# Reading a nanobody interface on an oxidoreductase domain

This site poses a problem of mixed chemistry: aromatic and aliphatic side chains on helices lie alongside charged residues, polar loops and a strand. A binder must cover the greasy parts while finding partners for the polar groups it buries. The target is a pyruvate/ketoisovalerate oxidoreductase catalytic domain-containing protein, and the binder is a nanobody (VHH).

Target sequence: MNIRFTGFGGQGIILSGVIYGWAAILDNKNAIQTQSYGSSARGGACKCDVIIQDSYIYELVPSGNDILVAFSQPAFEKYKKSLIKNGLLFYDSDLVNIDKFDAESYSISATDIAFKEFGQKLFANIIMLGFLNAKTSIINPEAIEESIRHYVPSKFADTNIKAFKLGMKLN

Starting nanobody: QVQLQESGGGLVQAGGSLRLSCVASGRIPDDAIMVWFRQAPGKERKFVAAIEEGKAVYAESVKGRFTISRDNAKNTVHLQMNSLKPEDTAVYYCHSNNFESGESYWGKGTQVTVSS

The two are predicted to dock like this:
Amino acid sequence: MNIRFTGFGGQGIILSGVIYGWAAILDNKNAIQTQSYGSSARGGACKCDVIIQDSYIYELVPSGNDILVAFSQPAFEKYKKSLIKNGLLFYDSDLVNIDKFDAESYSISATDIAFKEFGQKLFANIIMLGFLNAKTSIINPEAIEESIRHYVPSKFADTNIKAFKLGMKLN
Amino acid sequence: QVQLQESGGGLVQAGGSLRLSCVASGRIPDDAIMVWFRQAPGKERKFVAAIEEGKAVYAESVKGRFTISRDNAKNTVHLQMNSLKPEDTAVYYCHSNNFESGESYWGKGTQVTVSS
């Protein structure tokens, strides 16, 4: 399973990928993540790739993504061709329009929900992570909760776990 | 290329303590994730404790009883297990994972048996 999280810097793209990959290791899987900062001169698209599988990972740079997560229109346009045939697109419908893109896709208004429920857009990435994992069942949710506690400051951990659980309940 | 070797397992009565050690045959990067898993008979292998750059997390079932620690100078990870219960009976595995390289190593495991 090869997953690409992408969007702008500051949207927690790297954090989402690191949380998910670390959770996979706690869930008795192998995981690799790679990070890339977008060039600011090119619109600042950011990505984090996570490979998750039950066996040892020999292919460090796979040819495409099984899942693409998009949090900005420029990142979607930049990376949409990396999605394999029959791959899944997840996107924040507040920030991305996928008009004329032929893929199985799932969306939520993650930014609006984050702002309404928690007062901050920052939680949109964690809400999306919950939604993605509920749709795909890749990782045991308890492992993701422990990964959140590991990576986020302790004073924000409970709020991020609530955001994750909210995301898991969305349609 | 790196080999992990667990030691310190054995038979202990409920309420007792054991200290597990995992020694690596080669250098493990300081930012590698070191994990203890355990597998009870007929069950899936499950997370017990992990440490990365001095930050530790624990499975809910062992919080307050188990402590993971790492000695980078000796390439060693420890699991101090206190207040042991019969449900802690399992083979305990040491695991190392490097996120950036994809290098992943497993020990052969050490048996812990807690009698009532």

Every structure and verdict here comes from computation, not from measured binding. Residues are numbered sequentially along each chain, not by an antibody scheme. Each variant edits the incumbent, the best nanobody so far.

## CDR3 and CDR2 against the strand and helices

In the binder's CDR3, N97 rests against target I25, and S101 grazes target L60. Would N97Q/S101T be a stronger or a weaker candidate for binding?

Prediction: Much stronger, it seems, and it becomes the incumbent. Q97 keeps target I25, adds N30 and hydrogen-bonds to the backbone of K29 and A31, while T101 only brushes target I32 and L60. Glutamine's extra reach is a plausible cause, though neither edit is tested alone.

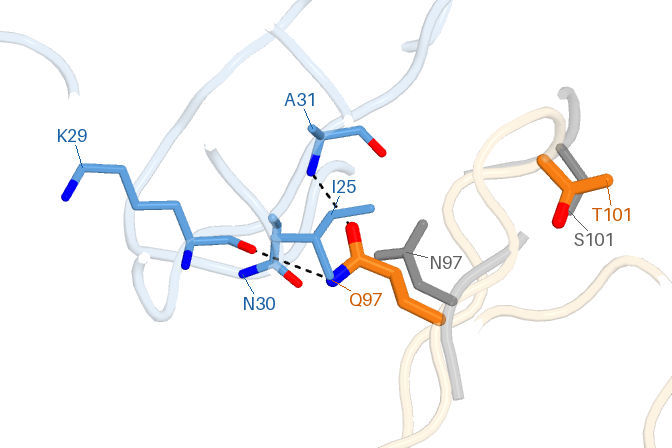
N97Q/S101T is shown near target I25, K29, N30 and A31, with old side chains gray, new ones orange and target residues blue. Throughout, dashed lines are the polar contacts of just the one model drawn; a bond that most other predictions lack is treated as absent in the text.

Binder E52, in CDR2, lies against target W22 and hydrogen-bonds to it and H150. Would E52K leave the nanobody binding any differently?

Prediction: Yes, more weakly. K52 still touches target W22 but trades those hydrogen bonds for one to Y151, and binder V57 and F99 lose contact with W22. Lysine cannot accept a hydrogen bond from the ring NH groups, which may explain the loss.

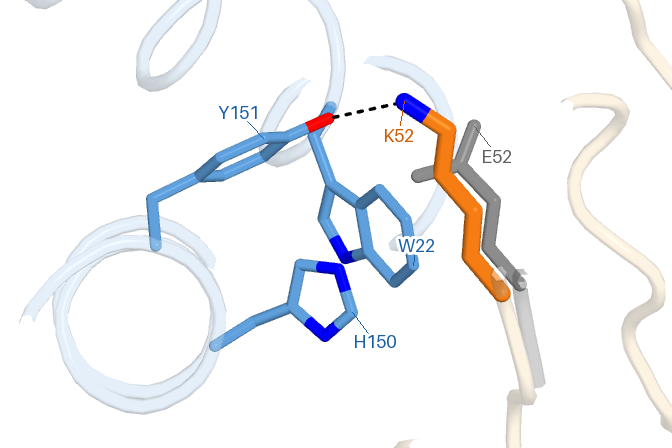
E52K is shown with target W22, H150 and Y151.

Binder G102, in CDR3, skims target I32 and Y56. Is G102M expected to be a stronger binder than the incumbent?

Prediction: No, far weaker. The model cannot place it reliably on the target. The loop may lack room for a long side chain, or need glycine's flexibility.

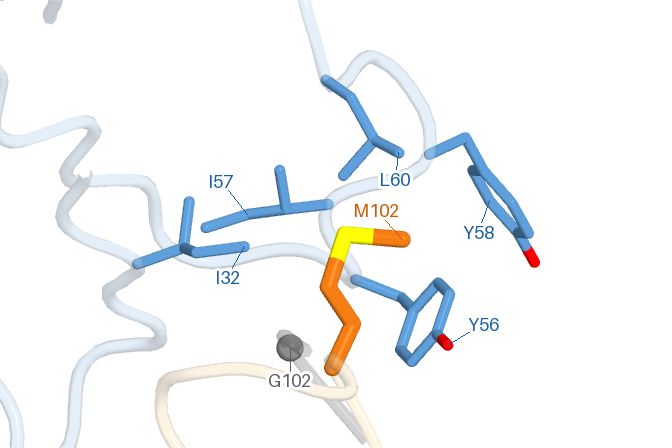
G102M is shown near target I32, Y56 and L60.

Binder V57, in CDR2, nestles against target W22, E146 and H150, while N98 in CDR3 grazes target A31. How does V57P/N98S stack up on predicted binding?

Prediction: Far behind, with no dependable docked arrangement. Proline might distort CDR2, but either edit could be responsible.

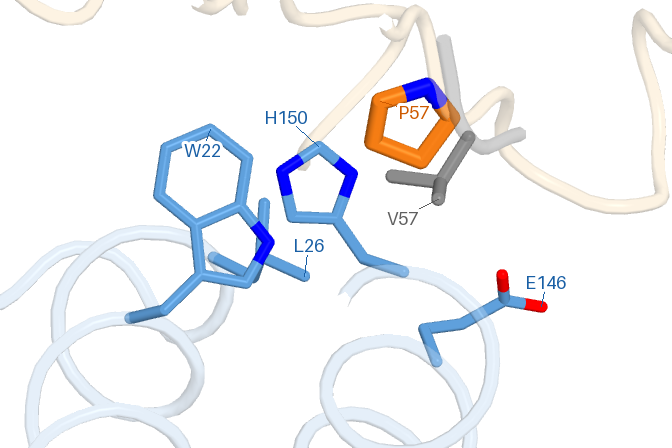
V57P is shown among target W22, L26, E146 and H150.

Binder A59, in CDR2, makes slight contact with target E142, as G102 does with target I32 and Y56. Would A59R/G102D be a stronger or a weaker candidate?

Prediction: Much weaker, it seems, and its position on the target is uncertain. Any attraction between arginine and target E142 appears insufficient. Replacing G102 is again suspect, though not isolated here.

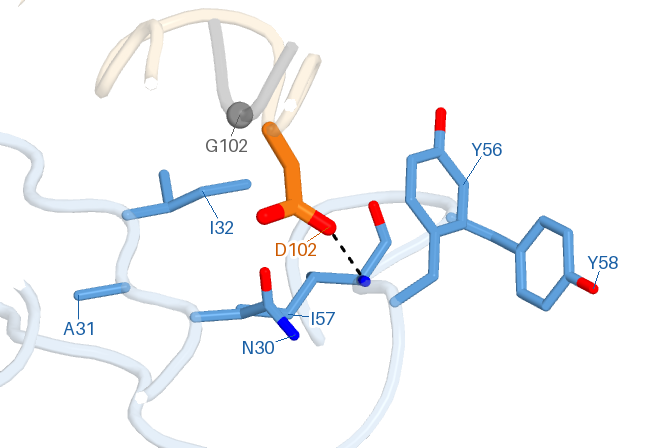
G102D is shown near target I32, Y56 and I57.

Binder N98 just reaches target A31. Its neighbor F99 sits among target V18, G21, W22, I25, A31, I32 and Q33, pairing backbones with Q33. Would N98D/F99Y change predicted binding?

Prediction: Yes, it becomes far weaker, and no convincing complex forms. A hydroxyl may be unwelcome in this largely nonpolar pocket, although the new charge at 98 could also matter.

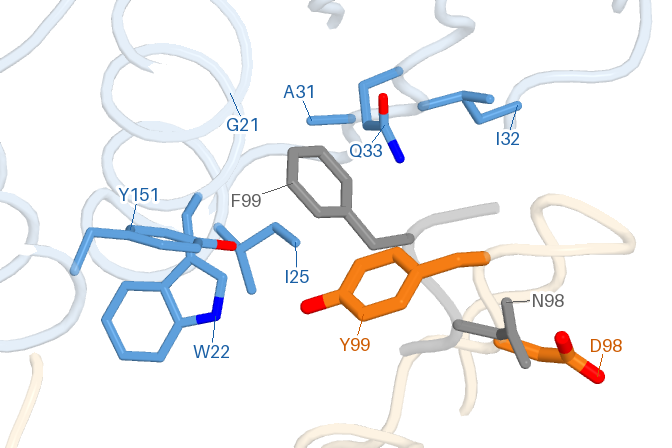
N98D/F99Y, laid onto the incumbent's pose, is shown with target G21, W22, I25, I32 and Q33.

## CDR1 and the flanks of the central contacts

Binder I33, in CDR1, leans on target W22 and I25, while T101 brushes target I32 and L60. Is I33V/T101M predicted to be stronger than the incumbent?

Prediction: No, much weaker, without a trustworthy placement. Valine may cover the helix less fully, or methionine may crowd CDR3.

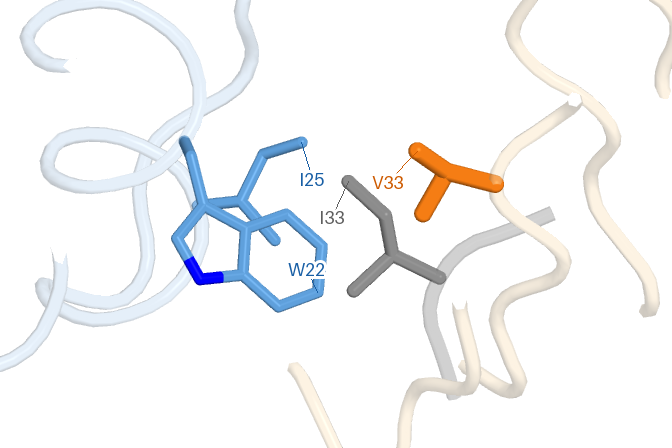
I33V is shown beside target W22 and I25.

Binder T101 lightly contacts target I32 and L60, and S104 in CDR3 hydrogen-bonds to target N30 and rests against Y56. How does T101S/S104P compare on predicted binding?

Prediction: Far behind, with its docking unresolved. Serine at 101 is present in the starting design, so suspicion falls on proline, which removes the hydroxyl at 104 and constrains the backbone.

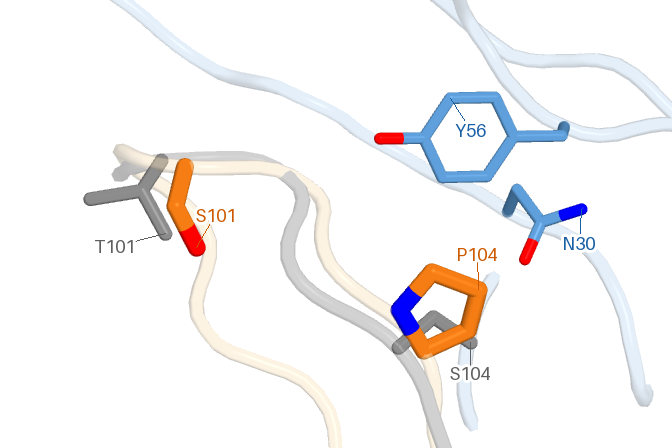
T101S/S104P is shown with target N30 and Y56.

Binder V57 touches target W22, E146 and H150. Would V57M alone make a stronger or a weaker candidate?

Prediction: Much weaker, it seems, with no reliable bound structure. Methionine is also nonpolar, so valine's compact, branched shape probably matters.

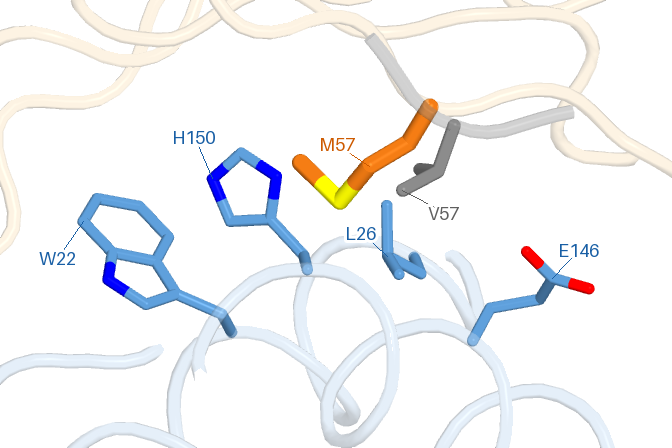
V57M is shown among target W22, L26, E146 and H150.

Binder I33 contacts target W22 and I25, and Y58 in CDR2 grazes target E146. Would I33V/Y58S alter predicted binding?

Prediction: Yes, it weakens greatly, and the model finds no settled fit. I33V recurs in a poor variant, but never appears alone, and losing Y58 might unsettle CDR2.

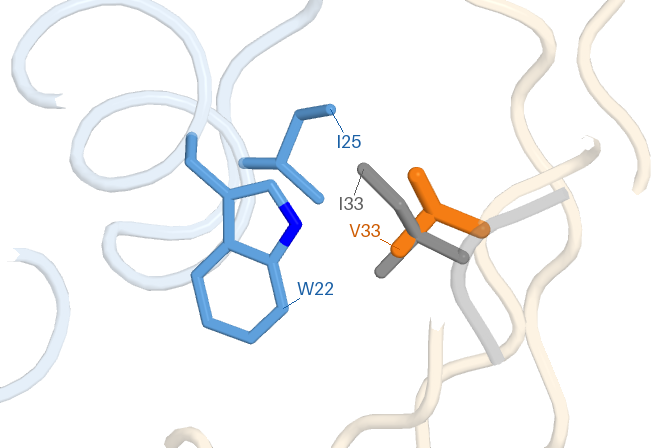
I33V, from the I33V/Y58S variant, is shown against target W22 and I25.

Binder S104 hydrogen-bonds to target N30 and lies against Y56. Is S104Y expected to be a stronger binder?

Prediction: No, far weaker, with no credible placement. Tyrosine keeps a hydroxyl but holds it much farther out, suggesting that this spot suits a small polar side chain.

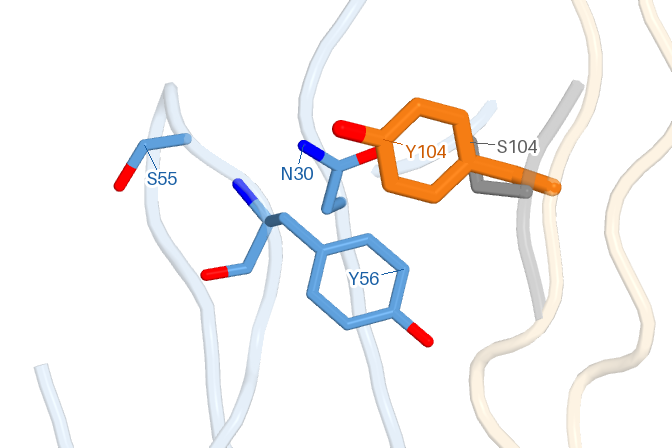
S104Y is shown near target N30, S55 and Y56.

## Around the target's strand and aromatic residues

Binder E100, in CDR3, makes glancing contact with target I32 and Q33. How does E100F stack up on predicted binding?

Prediction: Ahead, and it becomes the incumbent. F100 lies against target Q33. The flat ring probably offers more contact surface, and it removes a charge that has no evident partner.

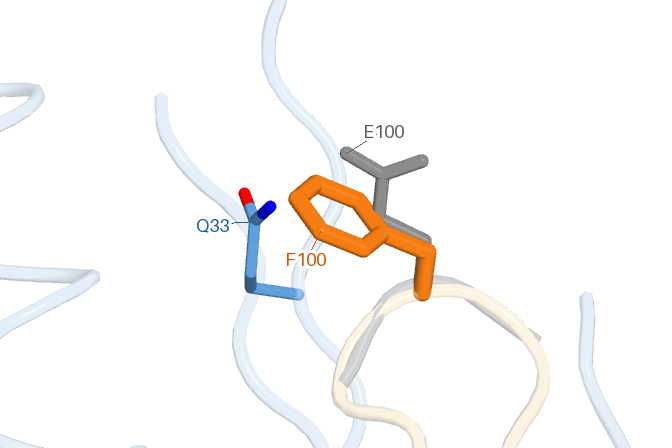
E100F is shown beside target Q33.

Binder E52 touches target W22 and hydrogen-bonds to it and H150, while its CDR2 neighbor E53 has no consistent target contact. Would E52Q/E53N be a stronger or a weaker candidate?

Prediction: Stronger, it seems, and both edits are carried forward. Q52 keeps the hydrogen bonds, and N53 still has no regular partner. Binder V35 gains contact with target L26, and binder K55 bonds to the backbone of target V152. Shedding negative charge while preserving hydrogen bonding may help, but the edits' contributions cannot be separated.

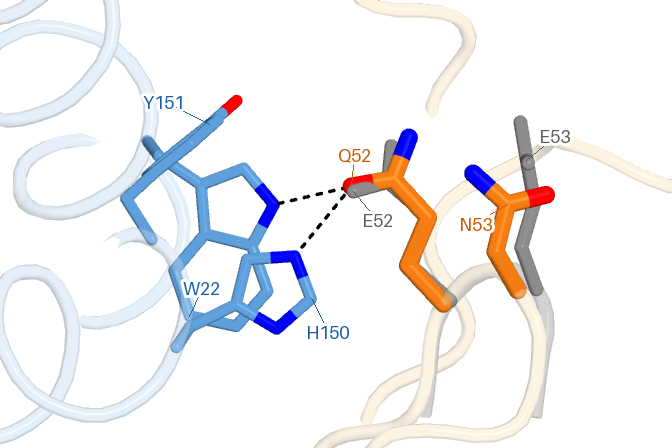
E52Q/E53N is shown with target W22, H150 and Y151.

Binder V35, in CDR1, now rests against target L26, while G102 skims target I32 and Y56. Would V35F/G102M leave the nanobody binding any differently?

Prediction: Yes, far more weakly, with no clear docking position. G102M has already fared badly alone, so this says little about V35F.

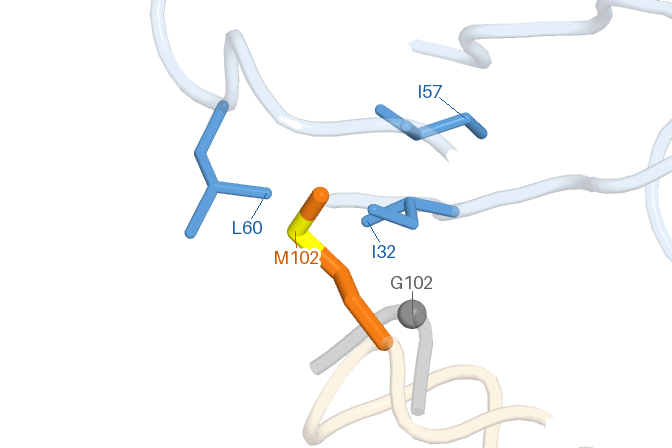
G102M, with its variant laid onto the incumbent's pose, is shown near target I32, I57 and L60.

Binder G102 brushes target I32 and Y56, and S104 contacts Y56 and hydrogen-bonds to N30 on the target. Is G102A/S104R predicted to be stronger?

Prediction: No, weaker. A102 fits against target I32 and Y56, so a methyl group can apparently be accommodated. R104, however, only grazes target N30. Binder Q97 also loses its contact with N30, and framework R45 its hydrogen bond to target N28. Disruption of this polar edge may outweigh the added packing.

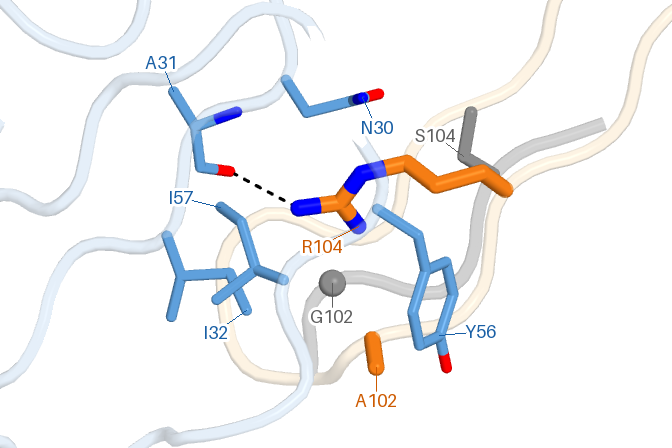
G102A/S104R is shown near target N30, I32 and Y56.

Binder Q52 hydrogen-bonds to target W22 and H150. How does Q52M compare on predicted binding?

Prediction: Far behind. M52 touches target W22, H150 and Y151 but makes no hydrogen bonds. Binder V35 and F37 also lose target L26, and binder F47 loses target E146. As with lysine, contact with the rings seems a poor substitute for hydrogen bonding to W22 and H150.

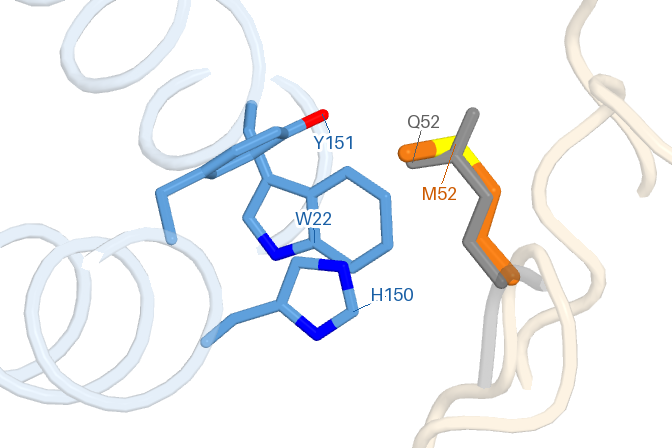
Q52M is shown with target W22, H150 and Y151.

Binder V57 now fits against target W22, E146, R149 and H150. Would V57Y be a stronger or a weaker candidate?

Prediction: Much weaker, it seems. Y57 keeps target W22 and H150 and hydrogen-bonds to the latter, but gives up E146 and R149. Binder K55 loses its bonds to the backbone of target R149 and H150, and binder V35 leaves target L26. The larger ring probably shifts CDR2, again pointing to valine's shape.

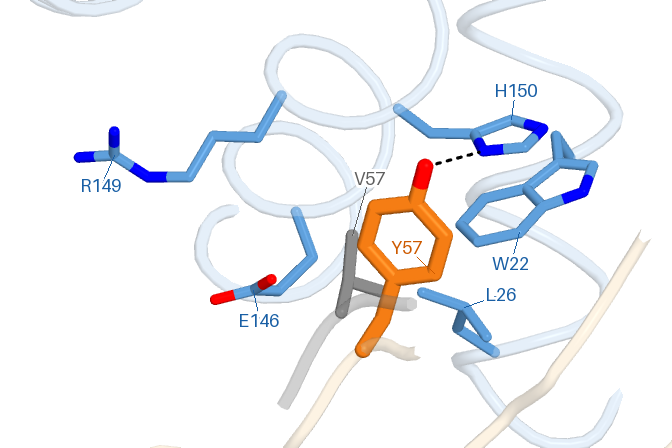
V57Y is shown among target W22, E146, R149 and H150.

## What this target wants

The best design carries E52Q/E53N/N97Q/E100F/S101T. It is predicted to bind far better than the start, with a confidently modelled interface.

Final nanobody: QVQLQESGGGLVQAGGSLRLSCVASGRIPDDAIMVWFRQAPGKERKFVAAIQNGKAVYAESVKGRFTISRDNAKNTVHLQMNSLKPEDTAVYYCHSQNFFTGESYWGKGTQVTVSS

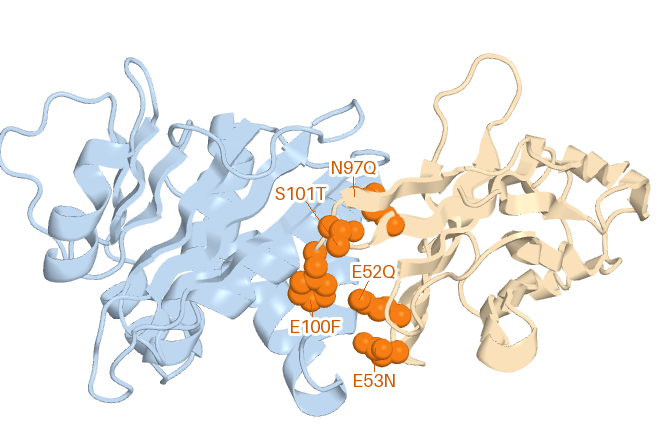
The final complex is shown with the target pale blue, the binder pale orange and the side chains that differ from the start as orange spheres.

In CDR3, the predictions favor F99 in the pocket around target G21, W22 and I25, with its backbone paired to target Q33. They also favor glutamine at 97 reaching the backbone of target K29 and A31, an aromatic ring at 100 against target Q33, and a small polar residue at 104 beside target N30.

In CDR2, they favor a side chain at 52 that can hydrogen-bond to target W22 and H150, with glutamine in the best design, and a compact valine at 57. Binder K55 adds bonds to the target backbone, while binder I33, V35, F37 and F47 cover the helix bearing target W22, I25 and L26. Framework R45 hydrogen-bonds to target N28, and framework K63 forms a salt bridge with target E146.

The clearest predicted penalties come from lysine or methionine at binder position 52, methionine or tyrosine at 57, methionine at 102 and tyrosine at 104. Cautions against I33V, F99Y and the prolines are less certain, because those edits appear only in pairs.